Q: The site centres on a valine in one of the target's strands, which the starting minibinder meets with both backbone and side chains. The target is a diacylglycerol/lipid kinase family protein from Flavobacteriaceae.

Target: MDISWFLIVNPTAGNGKFDEKWKKIQAHLKNQKISYSFALTAHSKHEVTLAQQAINKGFTHIISVGGDGTLHHVINGIMTQNFIPTSKITVGVIPLGTGNDWIKTYGIS

Starting binder: MIFILFIFKASDIDPDARRYSELEEEALEYYRSRKLKALEKTKTEDGNYLFIFEDKNGNPWLVVFDKNGKVLHSKPLKVIELE

Folding the sequences together gives this model.
């Protein structure tokens, strides 16, 4: 059974380059054959509702795409829901800030 | 452009989880001394802080601090590069 990811995406993130970054992220997910759905946040704390709705629909892989505010509210939604145990929920984080810095710093063997 | 995906279990955020104390102070010192901003940071409902940051070897960590800077929980993270 393939696992489908649910991406909660903040379109105001990315330092003015959101459209470019979001298109590239989706292309990478498709190239790696990762099944996903997504929703864009429309207001503050929308991530809380989106995360809980996704978990209620059966998503177990909830991915924050944005900055620290996006992650904050996604985590709040996950940690306050009662649909399934948190041990069955995988959280992912795709920061839209300084992705190149991560590659340099992370690239230890 | 390359994007990084950090992955962890939501239960890893639980402040009652066992500590990985052996790297705890070294990770704190690396964070504080480098003025390294957490790559992601958030505040839990309990008023604690959650950070994703790198240790001195470039390894990413999930760390939960209380408001006084005491580490409540830390765990190394899995990373997937989106190429």
């Amino acid at each position: 059974m393939d696992i489908s990811w649910f991406l909660i995406v903040n379109p105001t993130a990315g330092n003015g380059k959101f459209d470019e970054k979001w298109k590239k992220i989706q292309a990478h997910l498709k190239n790696q054959k990762i099944s996903y759905s997504f929703a864009l946040t429309a207001h503050s704390k929308h991530e809380v509702t989106l995360a809980q709705q996704a978990i209620n629909k059966g998503f177990t892989h909830i991915i924050s795409v944005g900055g620290d505010g996006t992650l904050h509210h996604v985590i709040n939604g996950i940690m306050t829901q009662n649909f399934i145990p948190t041990s069955k929920i995988t959280v992912g984080v795709i920061p839209l800030g300084t992705g190149n810095d991560w590659i340099k710093t992370y690239g230890i063997s | 452009m390359i994007f990084i995906l950090f992955i962890f279990k939501a239960s890893d955020i639980d402040p009652d989880a066992r500590r990985y104390s052996e790297l705890e102070e070294e990770a704190l010192e690396y964070y504080r001394s480098r003025k390294l901003k957490a790559l992601e940071k958030t505040k839990t409902e309990d008023g604690n802080y959650l950070f994703i940051f790198e240790d001195k070897n470039g390894n990413p960590w999930l760390v939960v601090f209380d408001k006084n800077g005491k580490v409540l929980h830390s765990k190394p993270l899995k990373v997937i590069e989106l190429e």

How are edits judged?

A: Every structure and every effect on binding is a computed prediction, not a measurement. Each trial is compared with the working design, the best so far. Edited residues belong to the binder, and the residues they touch or bond to belong to the target.

Q: Trial 1 is K41A, at a strand lysine that grazes target D68. What happens?

A: Predicted affinity holds steady, so the edit is dropped. A41 rests against target W102, and the lysine seems to add little in this setting.

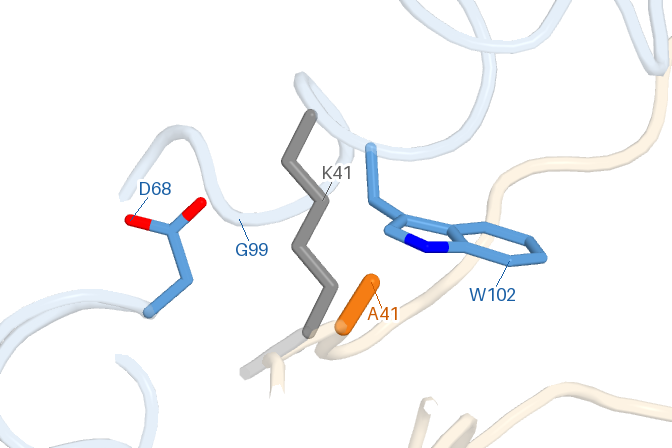
K41A near target D68 and W102, with the old side chain gray, the new one orange and target residues blue. The close-ups each come from a single predicted structure, whose polar contacts are dashed; a bond that most other predictions lack is treated as absent in the text.

Q: Trial 2 combines F3I, A10S, I13W and E45I. F3 lies against target helix residues K21, K24, I25 and H28. In the binder's loops, A10 touches T86 and I89, I13 touches I75 and M79, and E45 touches N76.

A: Predicted affinity falls, and the starting design stays. The variant has no reliable placement, so contacts cannot identify the cause.

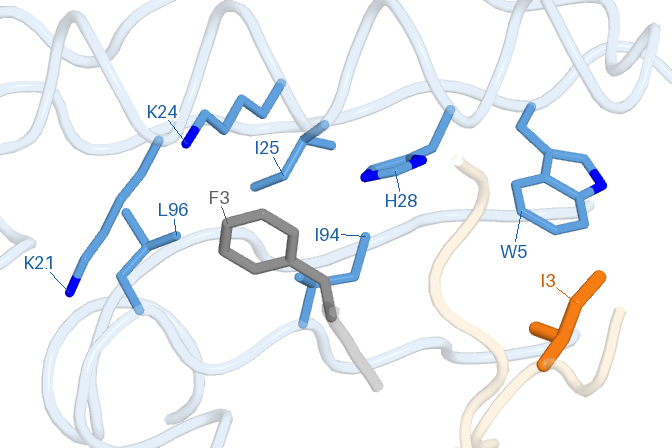
F3I overlaid on the earlier pose, with target K21, K24, I25 and H28.

Q: Trial 3 joins F3A and A10N with I4S and L5F. In the first strand, I4 skims target V93, I94, P95 and W102, while L5 sits against W5, G92, V93 and I94.

A: It lowers predicted affinity and is discarded. The binding geometry is uncertain, though stripping two hydrophobic side chains from one strand may contribute.

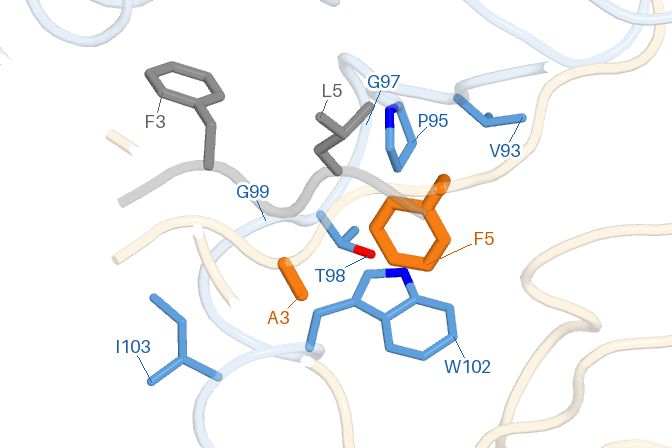
L5F and F3A overlaid on the earlier pose, with target V93, P95 and W102.

Q: Trial 4 brings I4D, F8K, K41R and I80T. F8 touches target V91 and pairs with its backbone, and I80 brushes Q32.

A: Predicted affinity falls, with no dependable pose, and nothing is kept. Charges in a largely hydrophobic pairing strand could be costly to bury, but no edit is isolated.

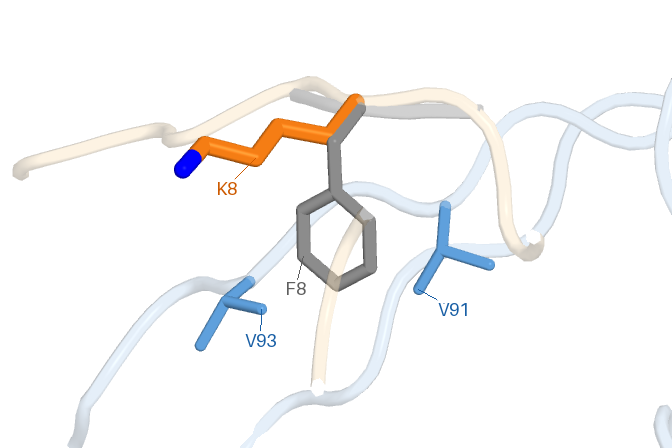
F8K with target V91 and V93.

Q: Trial 5 is E40Q alone. In the second strand, E40 hydrogen-bonds to the backbone of target D68 and touches L71 and V93.

A: There is little change in predicted affinity, so E40 stays. Q40 bonds to D68 and the G67 backbone and adds P95, while binder F3 trades K24 and H28 for I94. The negative charge appears dispensable.

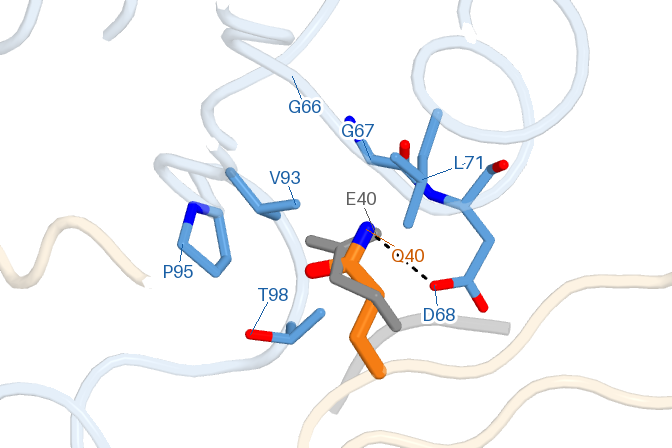
E40Q with target G67, D68, L71, V93 and P95.

Q: What of trial 6, with I2L, E40K, E45D and I52V? Loop residue I2 grazes target G99, and strand residue I52 leans on V93.

A: Predicted affinity falls, and the set is dropped. Reversing the charge at 40 or shortening 52 might matter, but there is no trustworthy pose to check.

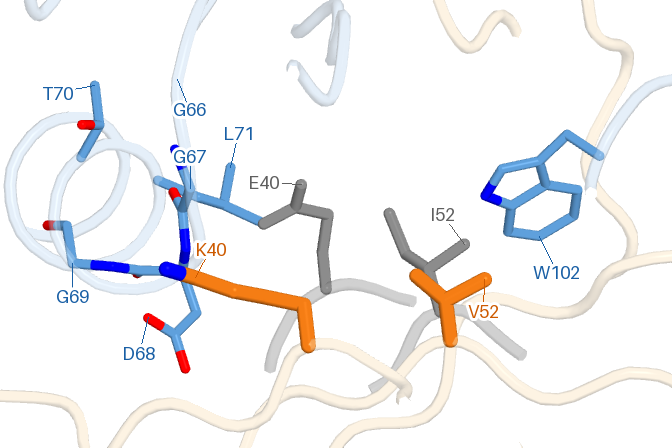
E40K and I52V overlaid on the earlier pose, with target G67, D68 and L71.

Q: Trial 7 pairs I4K, at that lightly engaged strand position, with E54W. In the third strand, E54 lies against target W102 and T105.

A: Predicted affinity rises, and both edits enter the working design. W54 meets target I108, while K4 still only skims V93, I94 and P95. The new hydrophobic contact may help, though either edit could be responsible.

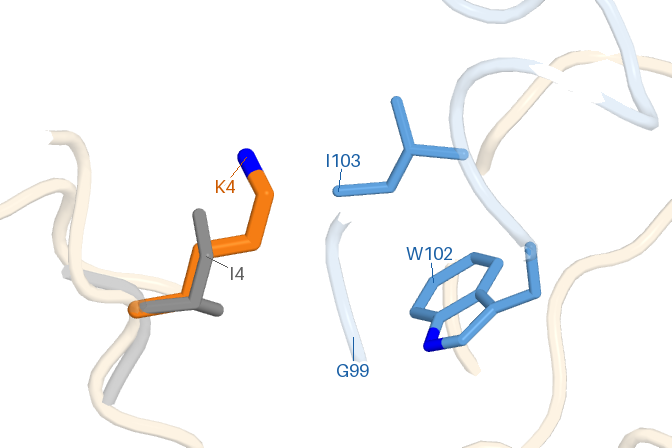
I4K with target G99, W102 and I103.

Q: Trial 8 puts prolines into loops, R18P and E45P. R18 has no lasting target contact, and E45 now hydrogen-bonds to N76.

A: Both are carried forward, as predicted affinity rises. P45 rests on N76 and M79, P18 stays clear, and binder D14 gains a hydrogen bond to T86. Proline restricts the backbone, so it may hold these loops in a useful shape.

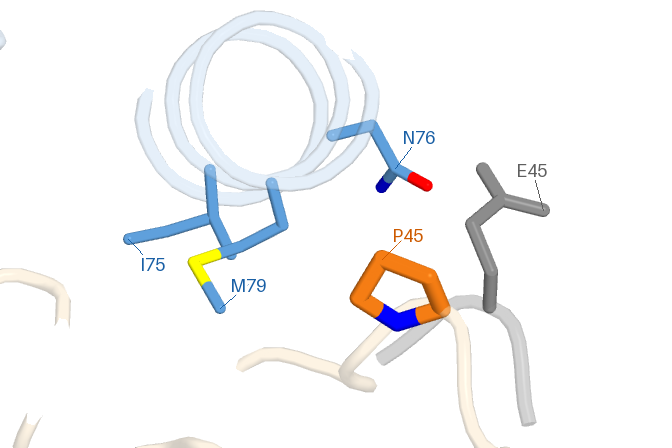
E45P with target I75, N76 and M79.

Q: Trial 9 tries A10S, R32W, L39N and K41D. A10 sits against target T86 and I89, helix residue R32 is off the interface, L39 brushes P95, G99 and N100, and K41 now forms a salt bridge with D68.

A: Predicted affinity falls sharply, and the edits are rejected. No reliable pose emerges, but D41 could repel target D68. A10S also appears in trial 2, again with other edits, so its role is unresolved.

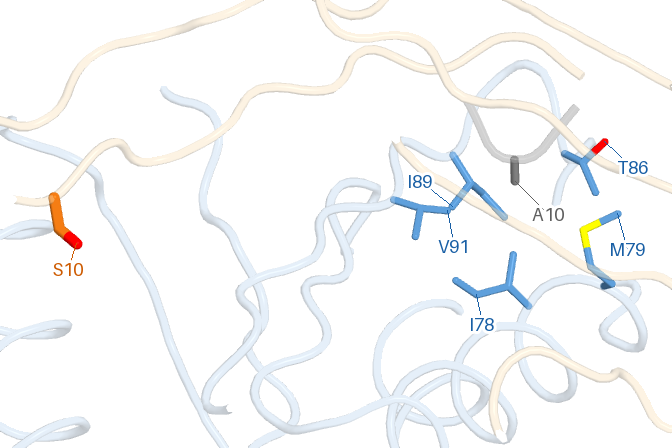
A10S overlaid on the earlier pose, with target M79, T86 and I89.

Q: Trial 10 is F6I, D14L, Y49S and E83T. F6 pairs with the target V93 backbone and touches P95. D14 bonds to T86, E83 bonds through its backbone to H28, and Y49 has no stable partner.

A: Predicted affinity is about level, leaving the working design unchanged. Both backbone bonds survive, I6 loses P95, and L14 exchanges T86 for contact with M79. Gains and losses may cancel.

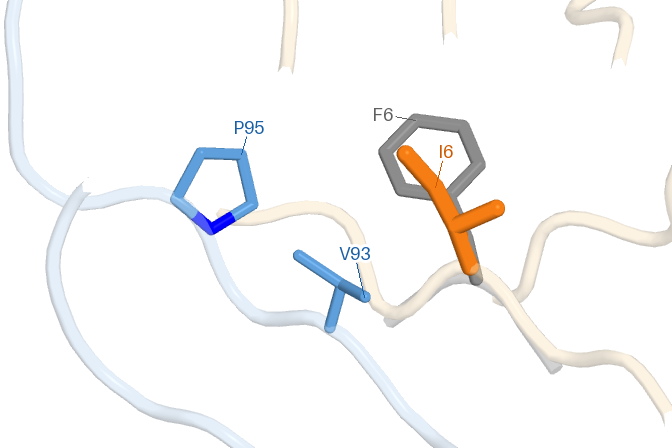
F6I with target V93 and P95.

Q: Trial 11 revisits E40Q alongside D16K, L39I and N59E. E40 bonds to the target D68 backbone, L39 makes only glancing contact, and D16 and N59 make none that lasts.

A: This time predicted affinity rises, and all four stay. Q40 bonds to the G66 backbone and lies against G67, D68, L71 and P95, while I39 grazes D68 and P95. E40Q alone is neutral in trial 5, so the gain probably involves its companions or the altered background.

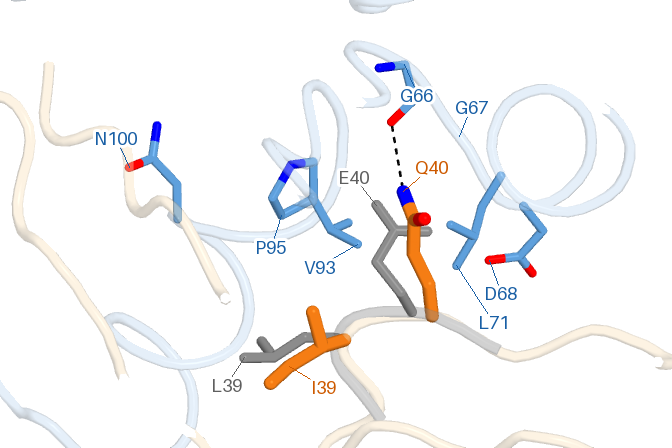
E40Q and L39I with target G66, G67, D68, L71 and P95.

Q: Trial 12 makes E24G, Y31L, T42A and L50I. Only strand residue T42 engages the target, touching L71 and hydrogen-bonding to H72.

A: The working design takes all four, because predicted affinity rises. A42 still touches L71 and H72 without the bond, and I50 reaches I75. Binder K43 adds a backbone bond to N76, and I52 meets V93. A smaller residue at 42 may let the sheet settle against the target helix, though it is not tested alone.

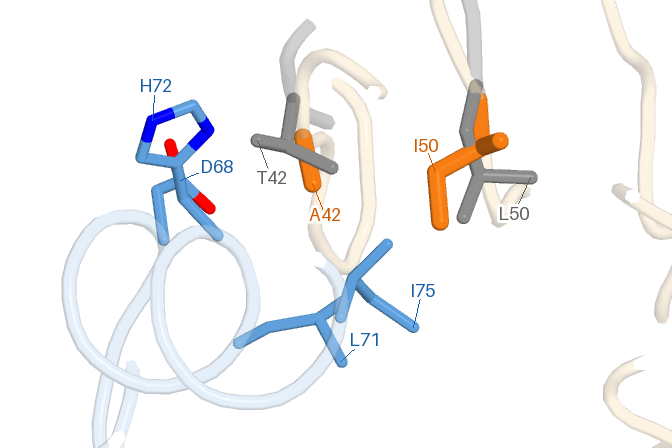
T42A and L50I with target L71, H72 and I75.

Q: Trial 13 changes two first-strand phenylalanines, F3W and F6N. F3 now contacts target K21, I25 and L96, and F6 covers P95.

A: Predicted affinity falls steeply, so both phenylalanines remain. W3 sits against I25, H28 and I94, and N6 keeps the backbone pairing but loses P95. Binder E81 and L82 lose Q32 and I94, respectively. The bigger ring may displace the binder's tail, and asparagine is a poor cover for nonpolar surface.

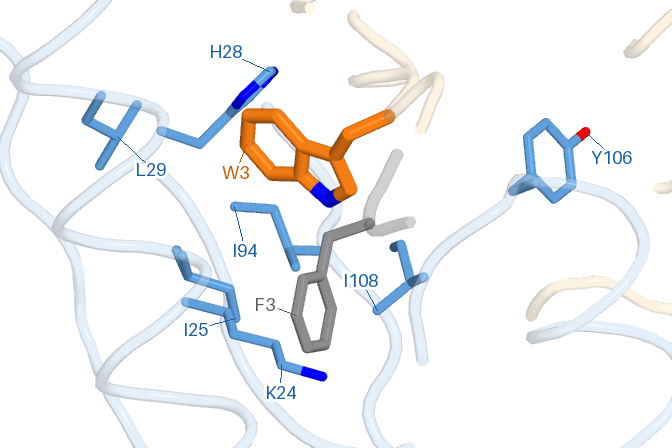
F3W with target I25, H28 and I94.

Q: Trial 14 is E83N, at the terminal residue whose backbone bonds to target H28.

A: Predicted affinity rises, and N83 is adopted. The same bond persists, so the contacts do not explain the gain.

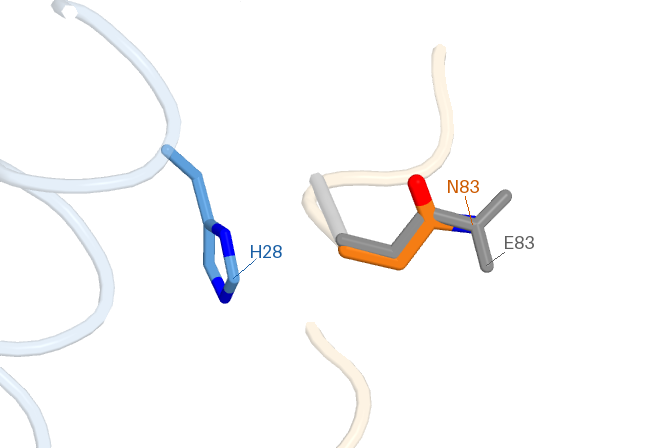
E83N with target H28.

Q: And trial 15, E81D? This strand residue bonds through its backbone to target Q32.

A: Predicted affinity hardly moves, and E81 stays. D81 keeps the charge and the bond, suggesting that side-chain length matters little here.

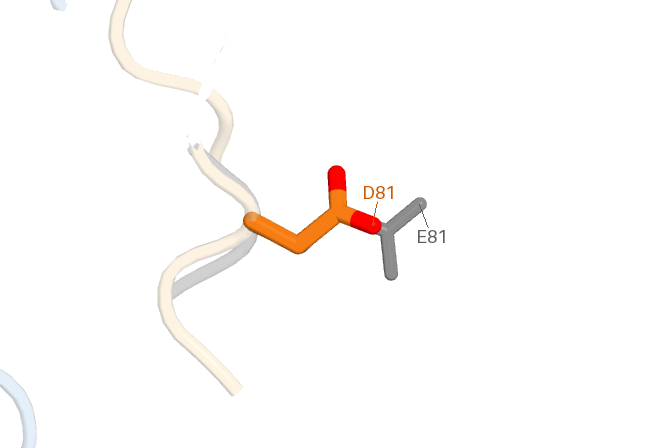
E81D, with no target residue near enough to show.

Q: Trial 16 has S11H, I13L, K43N and L82Q. S11 touches target T86 and S87, I13 touches I75 and M79, K43 makes backbone bonds to H72 and N76, and L82 rests on H28 and I94.

A: A large fall in predicted affinity rules them out. The first three positions keep their partners, but Q82 loses I94. The binder shifts, with M1 leaving K21 and F3 leaving K21 and L96. A polar group replacing leucine beside I94 is a plausible, unproven cause.

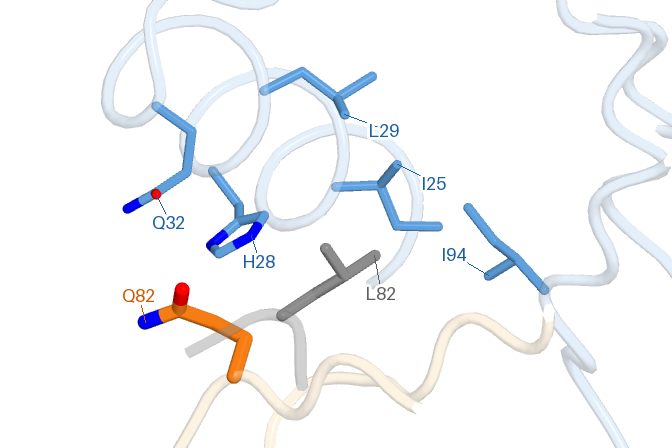
L82Q with target H28, L29 and I94.

Q: Trial 17 introduces M1W, L5W, K41H and A42F. M1 touches target K21, and L5 nestles among target W5, I63, G92 and I94. K41 bonds through its backbone to D68, and A42 meets L71 and H72.

A: Predicted affinity falls a long way, and none is kept. The rings find new partners, including L96 for position 1, L29 for 5, W102 for 41 and I75 for 42. Yet position 5 loses target W5 and G92, F3 loses K21 and L96, and I50 loses I75. The bulk probably crowds out existing packing.

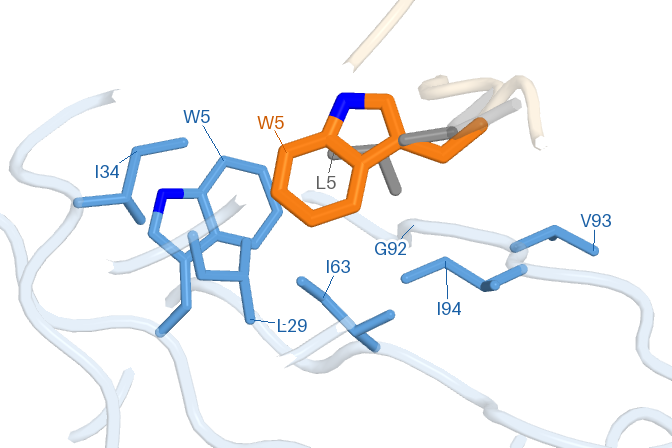
Binder edit L5W with target W5, L29, I63 and I94.

Q: Trial 18 is S74A, at a strand position with no persistent target contact.

A: Predicted affinity falls, so S74 stays. A74 is also off the interface, and the contacts offer no explanation.

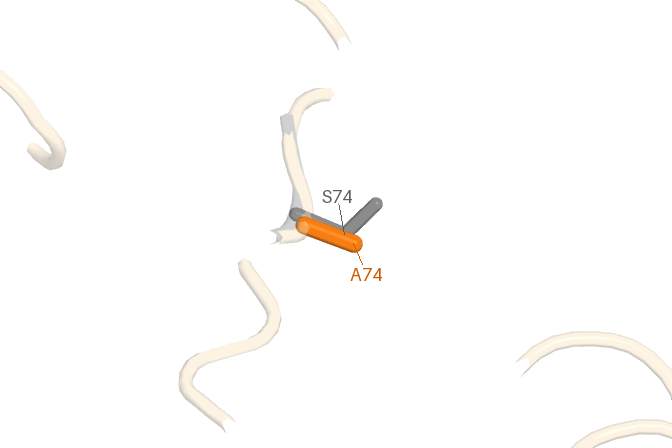
S74A, with no target residue within drawing range.

Q: Which design comes out best?

A: The working design from trial 14, with predicted affinity far above the start and a confidently modelled interface. It carries I4K, D16K, R18P, E24G, Y31L, L39I, E40Q, T42A, E45P, L50I, E54W, N59E and E83N.

Final binder: MIFKLFIFKASDIDPKAPRYSELGEEALEYLRSRKLKAIQKAKTPDGNYIFIFWDKNGEPWLVVFDKNGKVLHSKPLKVIELN

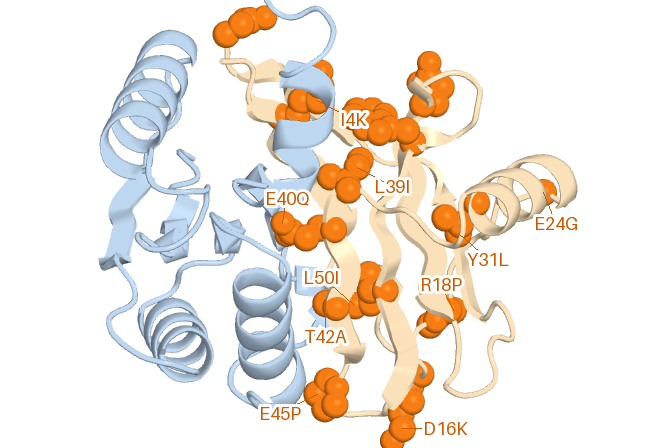
The final complex, with the target pale blue, the binder pale orange and side chains that differ from the start as orange spheres.

Q: So what does this target want from a binder?

A: The predictions favor backbone pairing from binder positions 6, 8, 10 and 11 to target V93, V91, I89 and T86. Around it they favor fitted hydrophobic side chains: F3 against I25 and L96, L5 against I63 and I94, F8 on V91 and L82 on I94. Position 6 appears to accept phenylalanine or isoleucine.

Along the target helix from D68 to T80, they favor glutamine at binder position 40, a small residue at 42, proline at 45 and isoleucines at 13 and 50, though this evidence comes from grouped edits. The K4 and W54 pair is also favored, and single edits support asparagine at 83 and serine at 74.

They disfavor combinations that put polar residues at binder positions 6, 8 or 82, aspartate at 41 beside target D68, or larger rings at 3, 5 and 42.